The target is an IS200/IS605 family transposase from the Patescibacteria group, possibly just one domain of it.

Target sequence: MPNKVIWWHGAHSTHRLLYHIVFVPKYRRAVLRGKLTRRIYQLWYECCKVNKWYIHELQILPDHVHMLIQLPPTITPAKAIQYLKSGSSRVIRREYPELEEWLWGDSLWQDGYFAETVGRTNEEAMRQYIRKQWEAEPSSSSGL

Starting minibinder: QSEAYRNALKFIKKKVREYKRTGDVEPIIKIIRRLARLLRKGEISEDEFKELIREAFRLANAQ

Predicted structure:
Amino acid sequence: MPNKVIWWHGAHSTHRLLYHIVFVPKYRRAVLRGKLTRRIYQLWYECCKVNKWYIHELQILPDHVHMLIQLPPTITPAKAIQYLKSGSSRVIRREYPELEEWLWGDSLWQDGYFAETVGRTNEEAMRQYIRKQWEAEPSSSSGL
Amino acid sequence: QSEAYRNALKFIKKKVREYKRTGDVEPIIKIIRRLARLLRKGEISEDEFKELIREAFRLANAQ
């Protein structure tokens, strides 16, 4: 599987728009694990396939999501994140109704996100950083 | 607001300054991990967590 960001072509453009995105779940119980997490991975890869977006790296950790995503210029990171959050929240709440005990109909995700662009010189460093997040914080055992 | 909230806000501002100075994202991740731990221990409320996360991202994304 190629890991390289490739140039995309629109009707009047050639582009390579890569973003590092972080956002966090609403929860008190570390629900982002196991089958729930695997389901969110599936949902987001399917969402990206349908929309012609590409996830280059993704780690769903108990306390945050780390994503390196390539988007066309026709959608903002804000809008793409909105689709990913709302779609996953709706499906997960249907499939795991026990979550309503503390969600109370709210989204699975907190409002807001961190985002920055990633250039060619920083791309590989960012891939490795995201891949290592699971290893660095395999549980909530950090001392910080 | 609680003492834990005020201390968390000071921590956020310190880490955002580190992020802005170095360009390294790790300080932002440390903020998230600290706030999540405070929430799990009950040292901040869910409303305080929401506000602190929002403020951290606002400061980090600001020019």

All structures and effects here come from a prediction model, not from measurement, so real binding may differ.

Round 1 tries V25I + I32V + F57I on the starting binder, and the modelled interaction gets much weaker. In the original, V25 on helix 2 sits against the target's H20, F114 and Y129, and I32 against its V24 and H64. F57 on helix 3 covers target F23 and the stretch from G112 to F114. The variant has no reliable placement, so the loss can't be traced to one swap. The starting design remains the incumbent, meaning the best so far and the base for the next round.

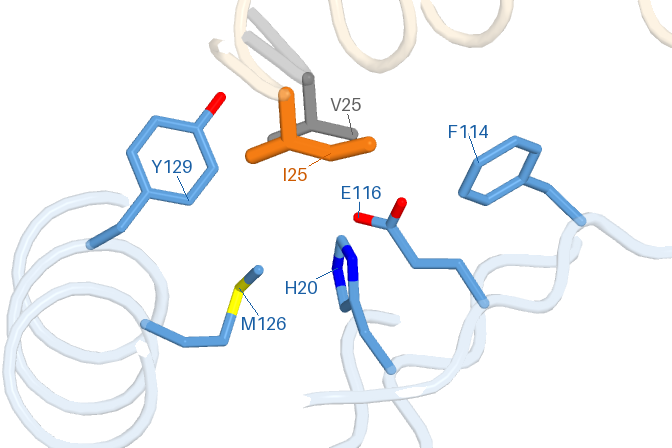
V25I near target H20, F114 and Y129, with the old side chain in gray, the new one in orange and target residues in blue. These views use one predicted model apiece and draw its polar contacts as dashes; a bond that most other predictions lack is treated as absent in the text.

Round 2 makes the single swap A60G on helix 3, and predicted binding is essentially unchanged. The alanine methyl rests on the target's F114, whereas glycine hardly reaches it. Binder N61 now leans on that ring and adds a hydrogen bond to the backbone of target A115, which may make up the difference. The incumbent stays.

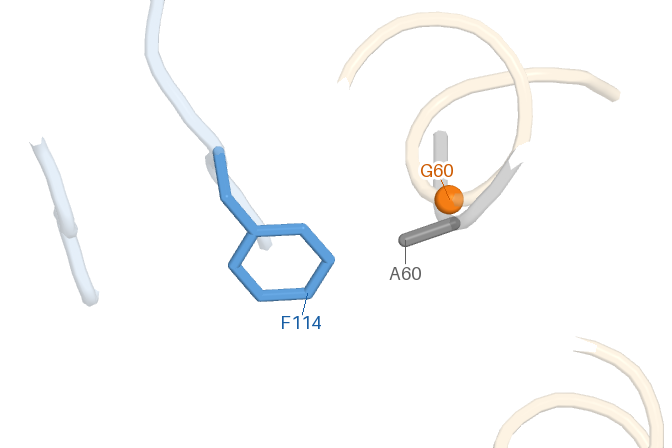
A60G beside target F114.

In round 3, A36S + F49Y comes out about level in the prediction. Serine on helix 2 keeps alanine's contact with target D63. On helix 3, the tyrosine leaves target Q110 and only grazes V24, R28 and D63, while binder K50 picks up Q110 and binder R33 reaches target A136. The contacts shift without a net gain, and neither swap is kept.

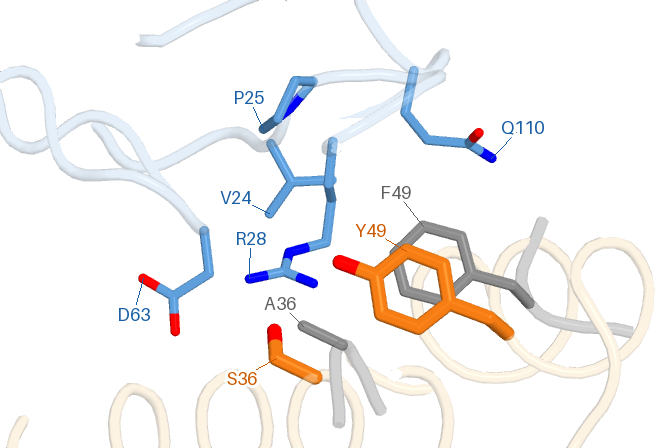
F49Y and A36S, with target V24, R28, D63 and Q110.

Round 4, V25I + A36S, is predicted to bind worse. Isoleucine meets the same target residues as valine (H20, F114 and Y129), and the serine now only brushes target D63. Since A36S was part of a neutral pair last round, V25I is the likelier cause. Both are dropped.

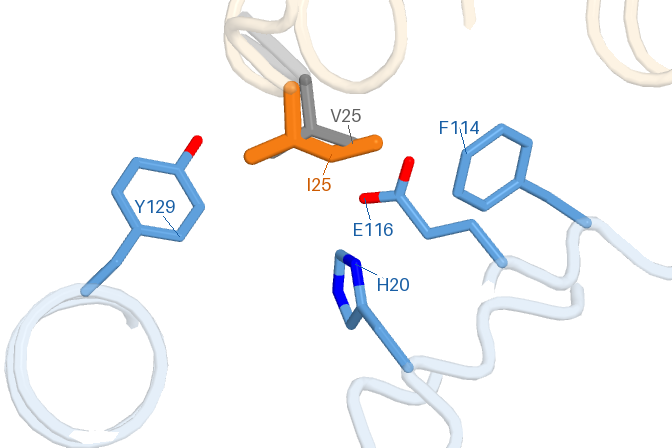
V25I among target H20, F114, E116 and Y129.

With K30E + N61T in round 5, the modelled interaction gets far weaker. Binder K30 has no lasting contact with the target, but N61 hydrogen-bonds to the backbone of target Y113. Threonine is shorter and branched, and may be unable to make that bond. The charge reversal at 30 could also matter, and with no dependable pose the two can't be separated. The incumbent holds.

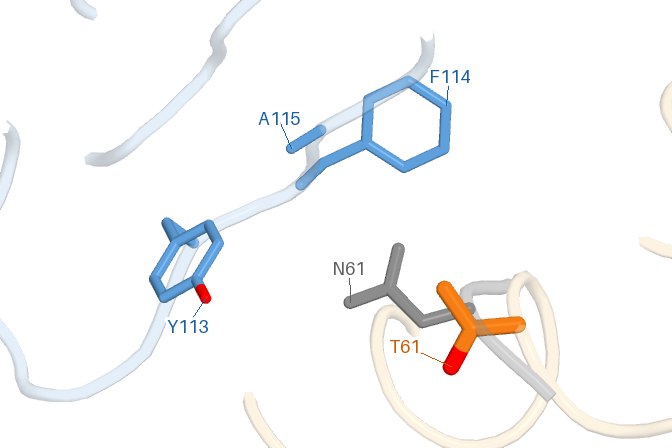
N61T next to target Y113, F114 and A115.

Round 6 tests V25I alone, which is predicted to diminish binding. The side chain still touches target H20, F114 and Y129, so the contacts don't explain the loss. Valine may already fill the space between those rings, leaving little room for another carbon. This swap would be enough to account for round 4, and valine stays.

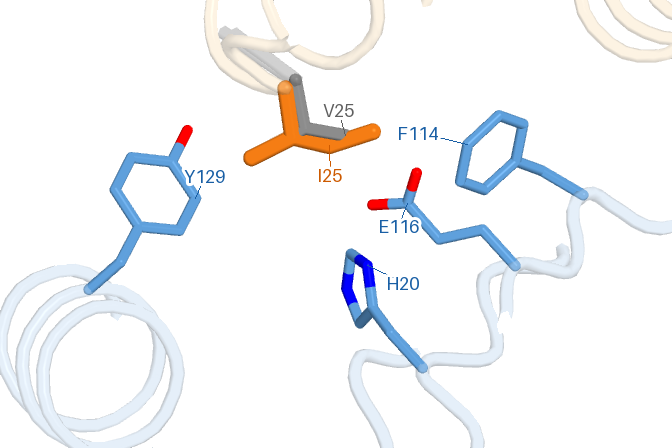
V25I with target H20, F114, E116 and Y129.

Round 7 brings I29S + E46Q + A60I and comes out far behind in the prediction. In the incumbent, I29 on helix 2 lies against target V22, H64, H66 and Y129, E46 on helix 3 against target R28, and A60 against target F114. The swaps shrink the first, take the charge off the second and enlarge the third. Any of these could hurt, and the model finds no convincing pose, so all are discarded.

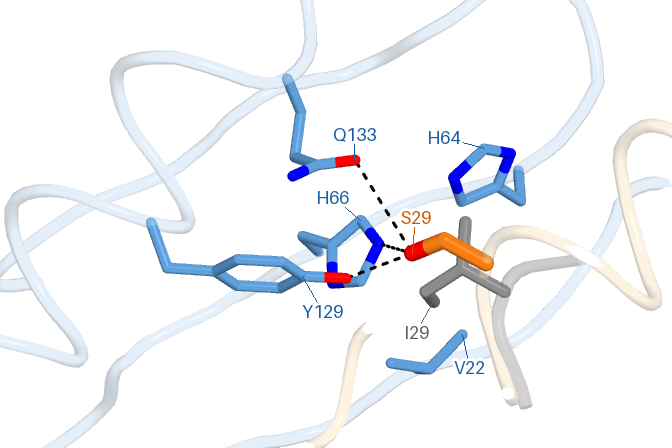
I29S facing target V22, H64, H66 and Y129.

R33E, the only swap in round 8, is predicted to diminish binding sharply. The arginine on helix 2 hydrogen-bonds to target Q133, and the acidic D63 and E137 of the target lie nearby. Glutamate is shorter, can't donate that bond and probably repels those acids. That reading rests on the incumbent's structure, since the variant doesn't dock with any certainty. Arginine stays.

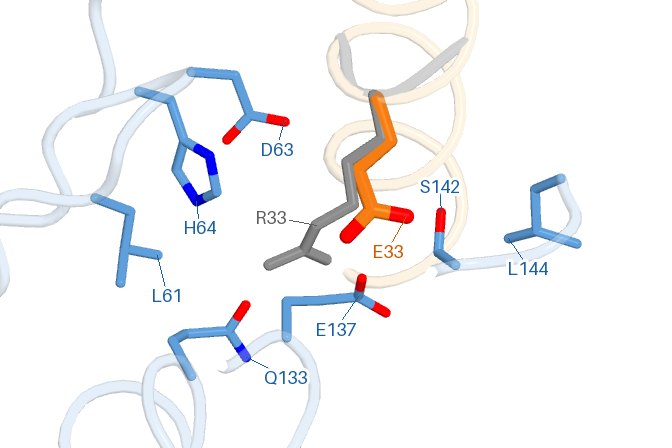
R33E laid onto the earlier design's pose, near target D63, H64, Q133 and E137.

Round 9 combines I29T + I32V + L39A, all on helix 2, and is predicted to bind better. Threonine exchanges isoleucine's nonpolar packing for hydrogen bonds to target H66 and Y129. V32 keeps the contacts with target V24 and H64, and position 39 moves from target R28 to Y27. Elsewhere, binder V25 gains target M126, binder F49 gains target Y27, and binder N61 bonds to the backbone of target A115.

A hydroxyl suits a site lined by histidine and tyrosine, and the smaller side chains may let the helix settle more snugly. No swap is isolated, though, so the credit is shared. This design becomes the incumbent.

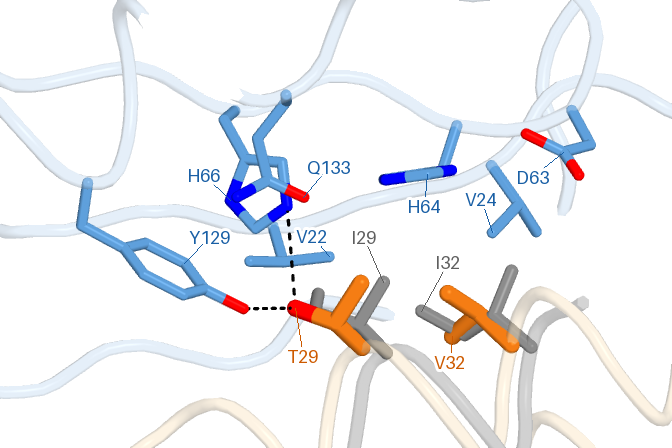
I29T and I32V, with target V24, H64, H66 and Y129.

Round 10 puts K50P + N61P into helix 3, and the modelled interaction gets much weaker. Proline at 50 still touches target Q110, as lysine does, but proline at 61 gives up the hydrogen bonds to the backbone of target Y113 and A115. Binder F57 also loses target F23, while binder Y19 gains some packing against target E116. Proline lacks a backbone NH and tends to disrupt helices, so distortion may add to the cost of the lost bonds. Neither swap is kept.

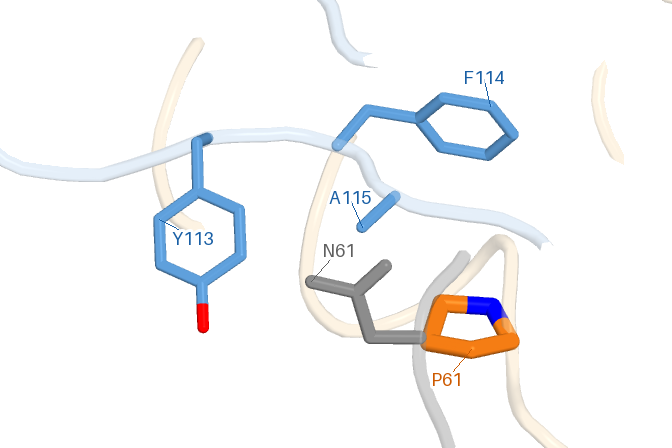
N61P alongside target Y113, F114 and A115.

Round 11 makes the lone swap K50S, which is predicted to boost binding. Where lysine simply rests against target Q110, serine hydrogen-bonds to it. A short hydroxyl side chain seems a better partner for this amide than a long, flexible one. K50S joins the incumbent.

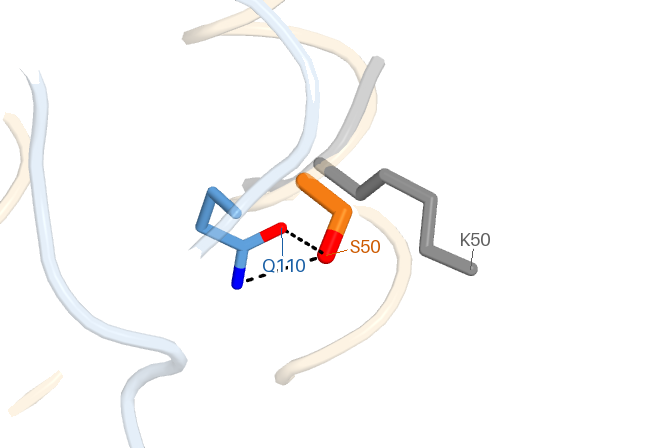
K50S beside target Q110.

For round 12 the swaps are V25T + F49V + F57L, and the design is predicted to bind far worse. The incumbent's V25 contacts target H20, M126 and Y129, its F49 contacts V24, Y27 and Q110, and its F57 spans V22, F23 and G112 to F114. The variant, which can't be placed reliably, makes the first polar and removes both aromatic rings. As in round 1, replacing F57 accompanies a large loss, but again it isn't the only change. The incumbent stands.

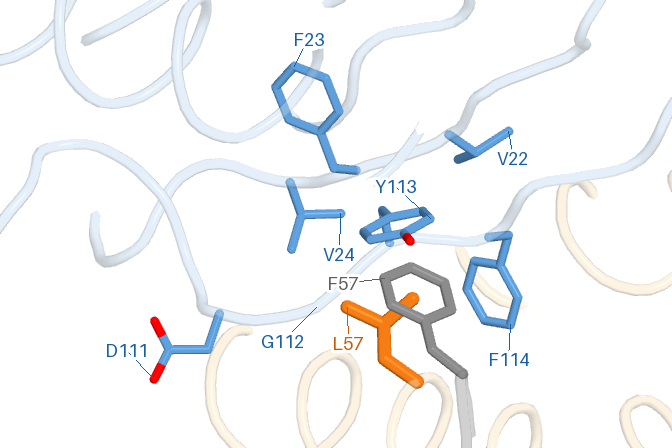
F57L against target V22, F23 and G112 to F114.

Round 13, K41R + R54Q + A60G, leaves the modelled interaction about where it was. Binder position 41 makes no steady contact as lysine or arginine. Q54 touches target D111, where the arginine had no regular partner. Glycine at 60 repeats round 2, pulling back from target F114 as binder N61 moves onto it. Nothing is carried forward.

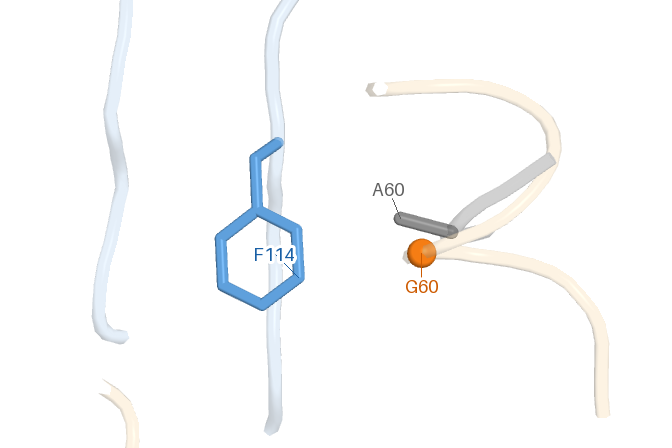
A60G next to target F114.

Round 14 introduces T29L + A39W + R40W on helix 2 and falls far behind in the prediction. Leucine touches target V22, H66 and Y129 but can't form threonine's hydrogen bonds. W39 keeps target Y27 and adds hydrogen bonds to target R28 and the backbone of K26. W40 lies against target R28, P62 and D63, where arginine only skimmed Y27 and L144. Meanwhile, binder F49 loses target V24.

More contact is evidently no guarantee of a better design. The lost bonds at 29, crowding by the tryptophans, or both may be responsible, and the incumbent is unchanged.

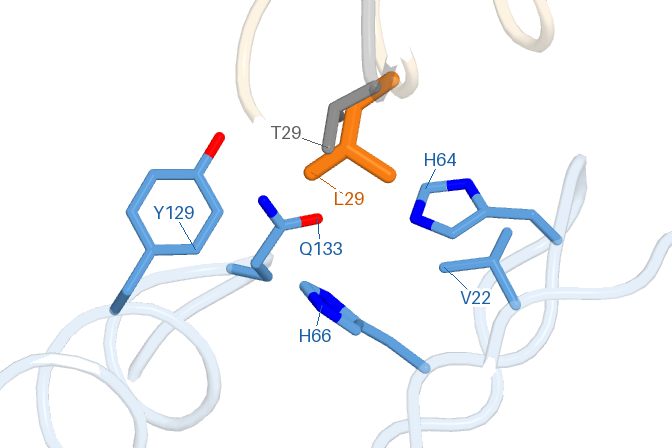
T29L among target V22, H64, H66 and Y129.

In round 15, Y19F on helix 1 is predicted to diminish binding. The ring still sits on target F114, but the hydrogen bond to target E116 disappears. Since the two side chains differ only by a hydroxyl, that bond is very likely what is missed. Tyrosine stays.

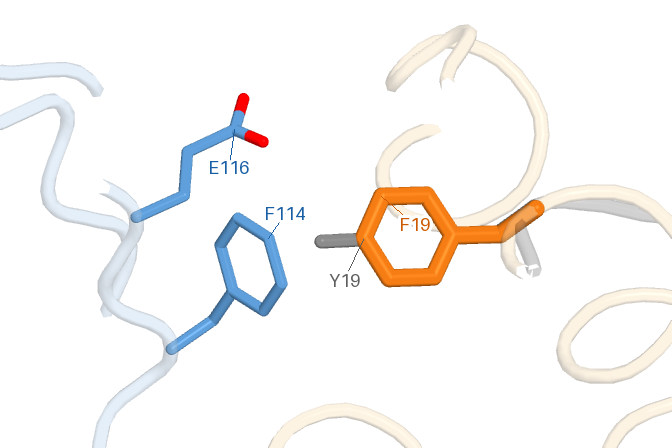
Y19F with target F114 and E116.

Round 16 pairs R40M + F49Y, with no real change in predicted binding. Methionine makes fuller contact with target Y27 than arginine does. Tyrosine keeps target Y27 and Q110 but loses V24, and its hydroxyl finds no hydrogen-bond partner on the target. The small gain and loss may cancel, and the pair is left out.

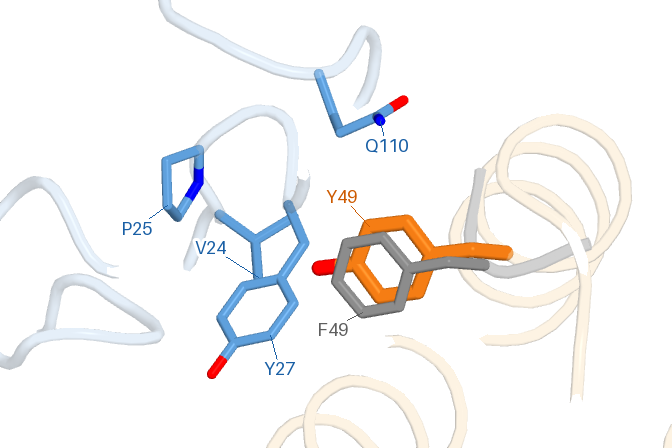
F49Y near target V24, Y27 and Q110.

Under Y19H + V25L + E46D in round 17, the modelled interaction gets weaker. Histidine scarcely reaches target F114 and E116, losing tyrosine's hydrogen bond. Leucine has the same target neighbours as valine, and aspartate preserves the salt bridge to target R28 while also touching Y27. Binder N61 gains target F114, but binder T29 loses its packing against target H66. The result fits the earlier losses from altering Y19 or enlarging V25, though the blame can't be divided. The incumbent remains.

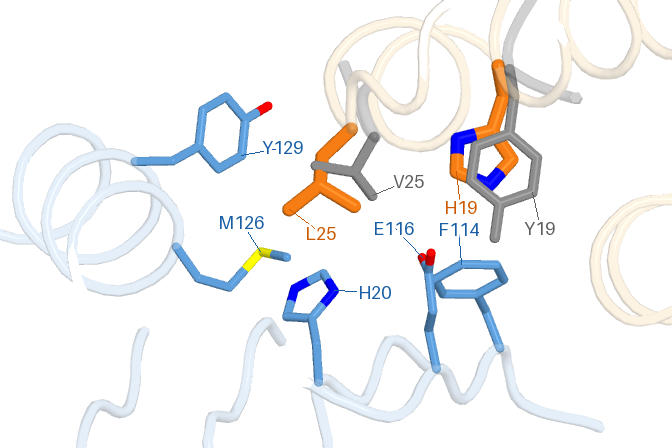
V25L and Y19H, with target H20, F114, E116 and Y129.

Round 18 applies F49Y + A60G and comes out ahead in the prediction. The tyrosine holds on to target V24 while giving up Y27 and Q110, and glycine again backs away from target F114 as binder N61 takes up that contact. Both swaps have previously appeared in neutral rounds, and the contacts don't explain why they help together here. The pair is kept.

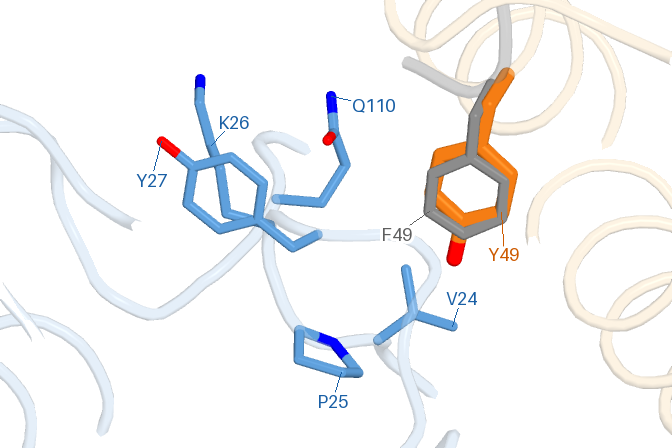
F49Y with target V24, P25, K26, Y27 and Q110.

That last design is the best overall, carrying I29T + I32V + L39A + F49Y + K50S + A60G. It is predicted to bind far better than the start, and the model is confident in its interface.

Final minibinder: QSEAYRNALKFIKKKVREYKRTGDVEPITKIVRRLARLARKGEISEDEYSELIREAFRLGNAQ

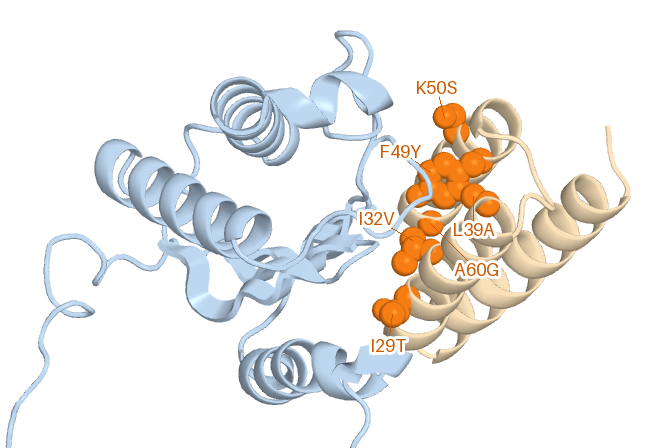
The whole final complex, with the target in pale blue, the binder in pale orange and side chains that differ from the start as orange spheres.

The predictions favor a binder that surrounds the target's F114 with Y19, V25, I28, F57 and N61. Position 19 does best as tyrosine, whose hydroxyl reaches target E116, and position 25 as a compact valine. The ring of F57 and the backbone-bonding amide of N61 look worth keeping, although neither was changed alone. Nearby, binder V32, Y49 and I53 give nonpolar cover to target V24.

At the polar sites, the model prefers matched partners: threonine at 29 for target H66 and Y129, serine at 50 for target Q110, and arginine at 33 for target Q133 and, in the final design, a salt bridge to E137. Binder E26 also hydrogen-bonds to target Y129, but was never varied. Small residues at 32, 39 and 60 belong to the favored design, with their benefit seen only in combinations.

The clearest things to avoid, going by the predictions, are an acid at 33, extra bulk at 25 and losing the hydroxyl at 19. Prolines in helix 3, aliphatic replacements for F57, and leucine at 29 with tryptophans at 39 and 40 also fare badly, on evidence from grouped swaps.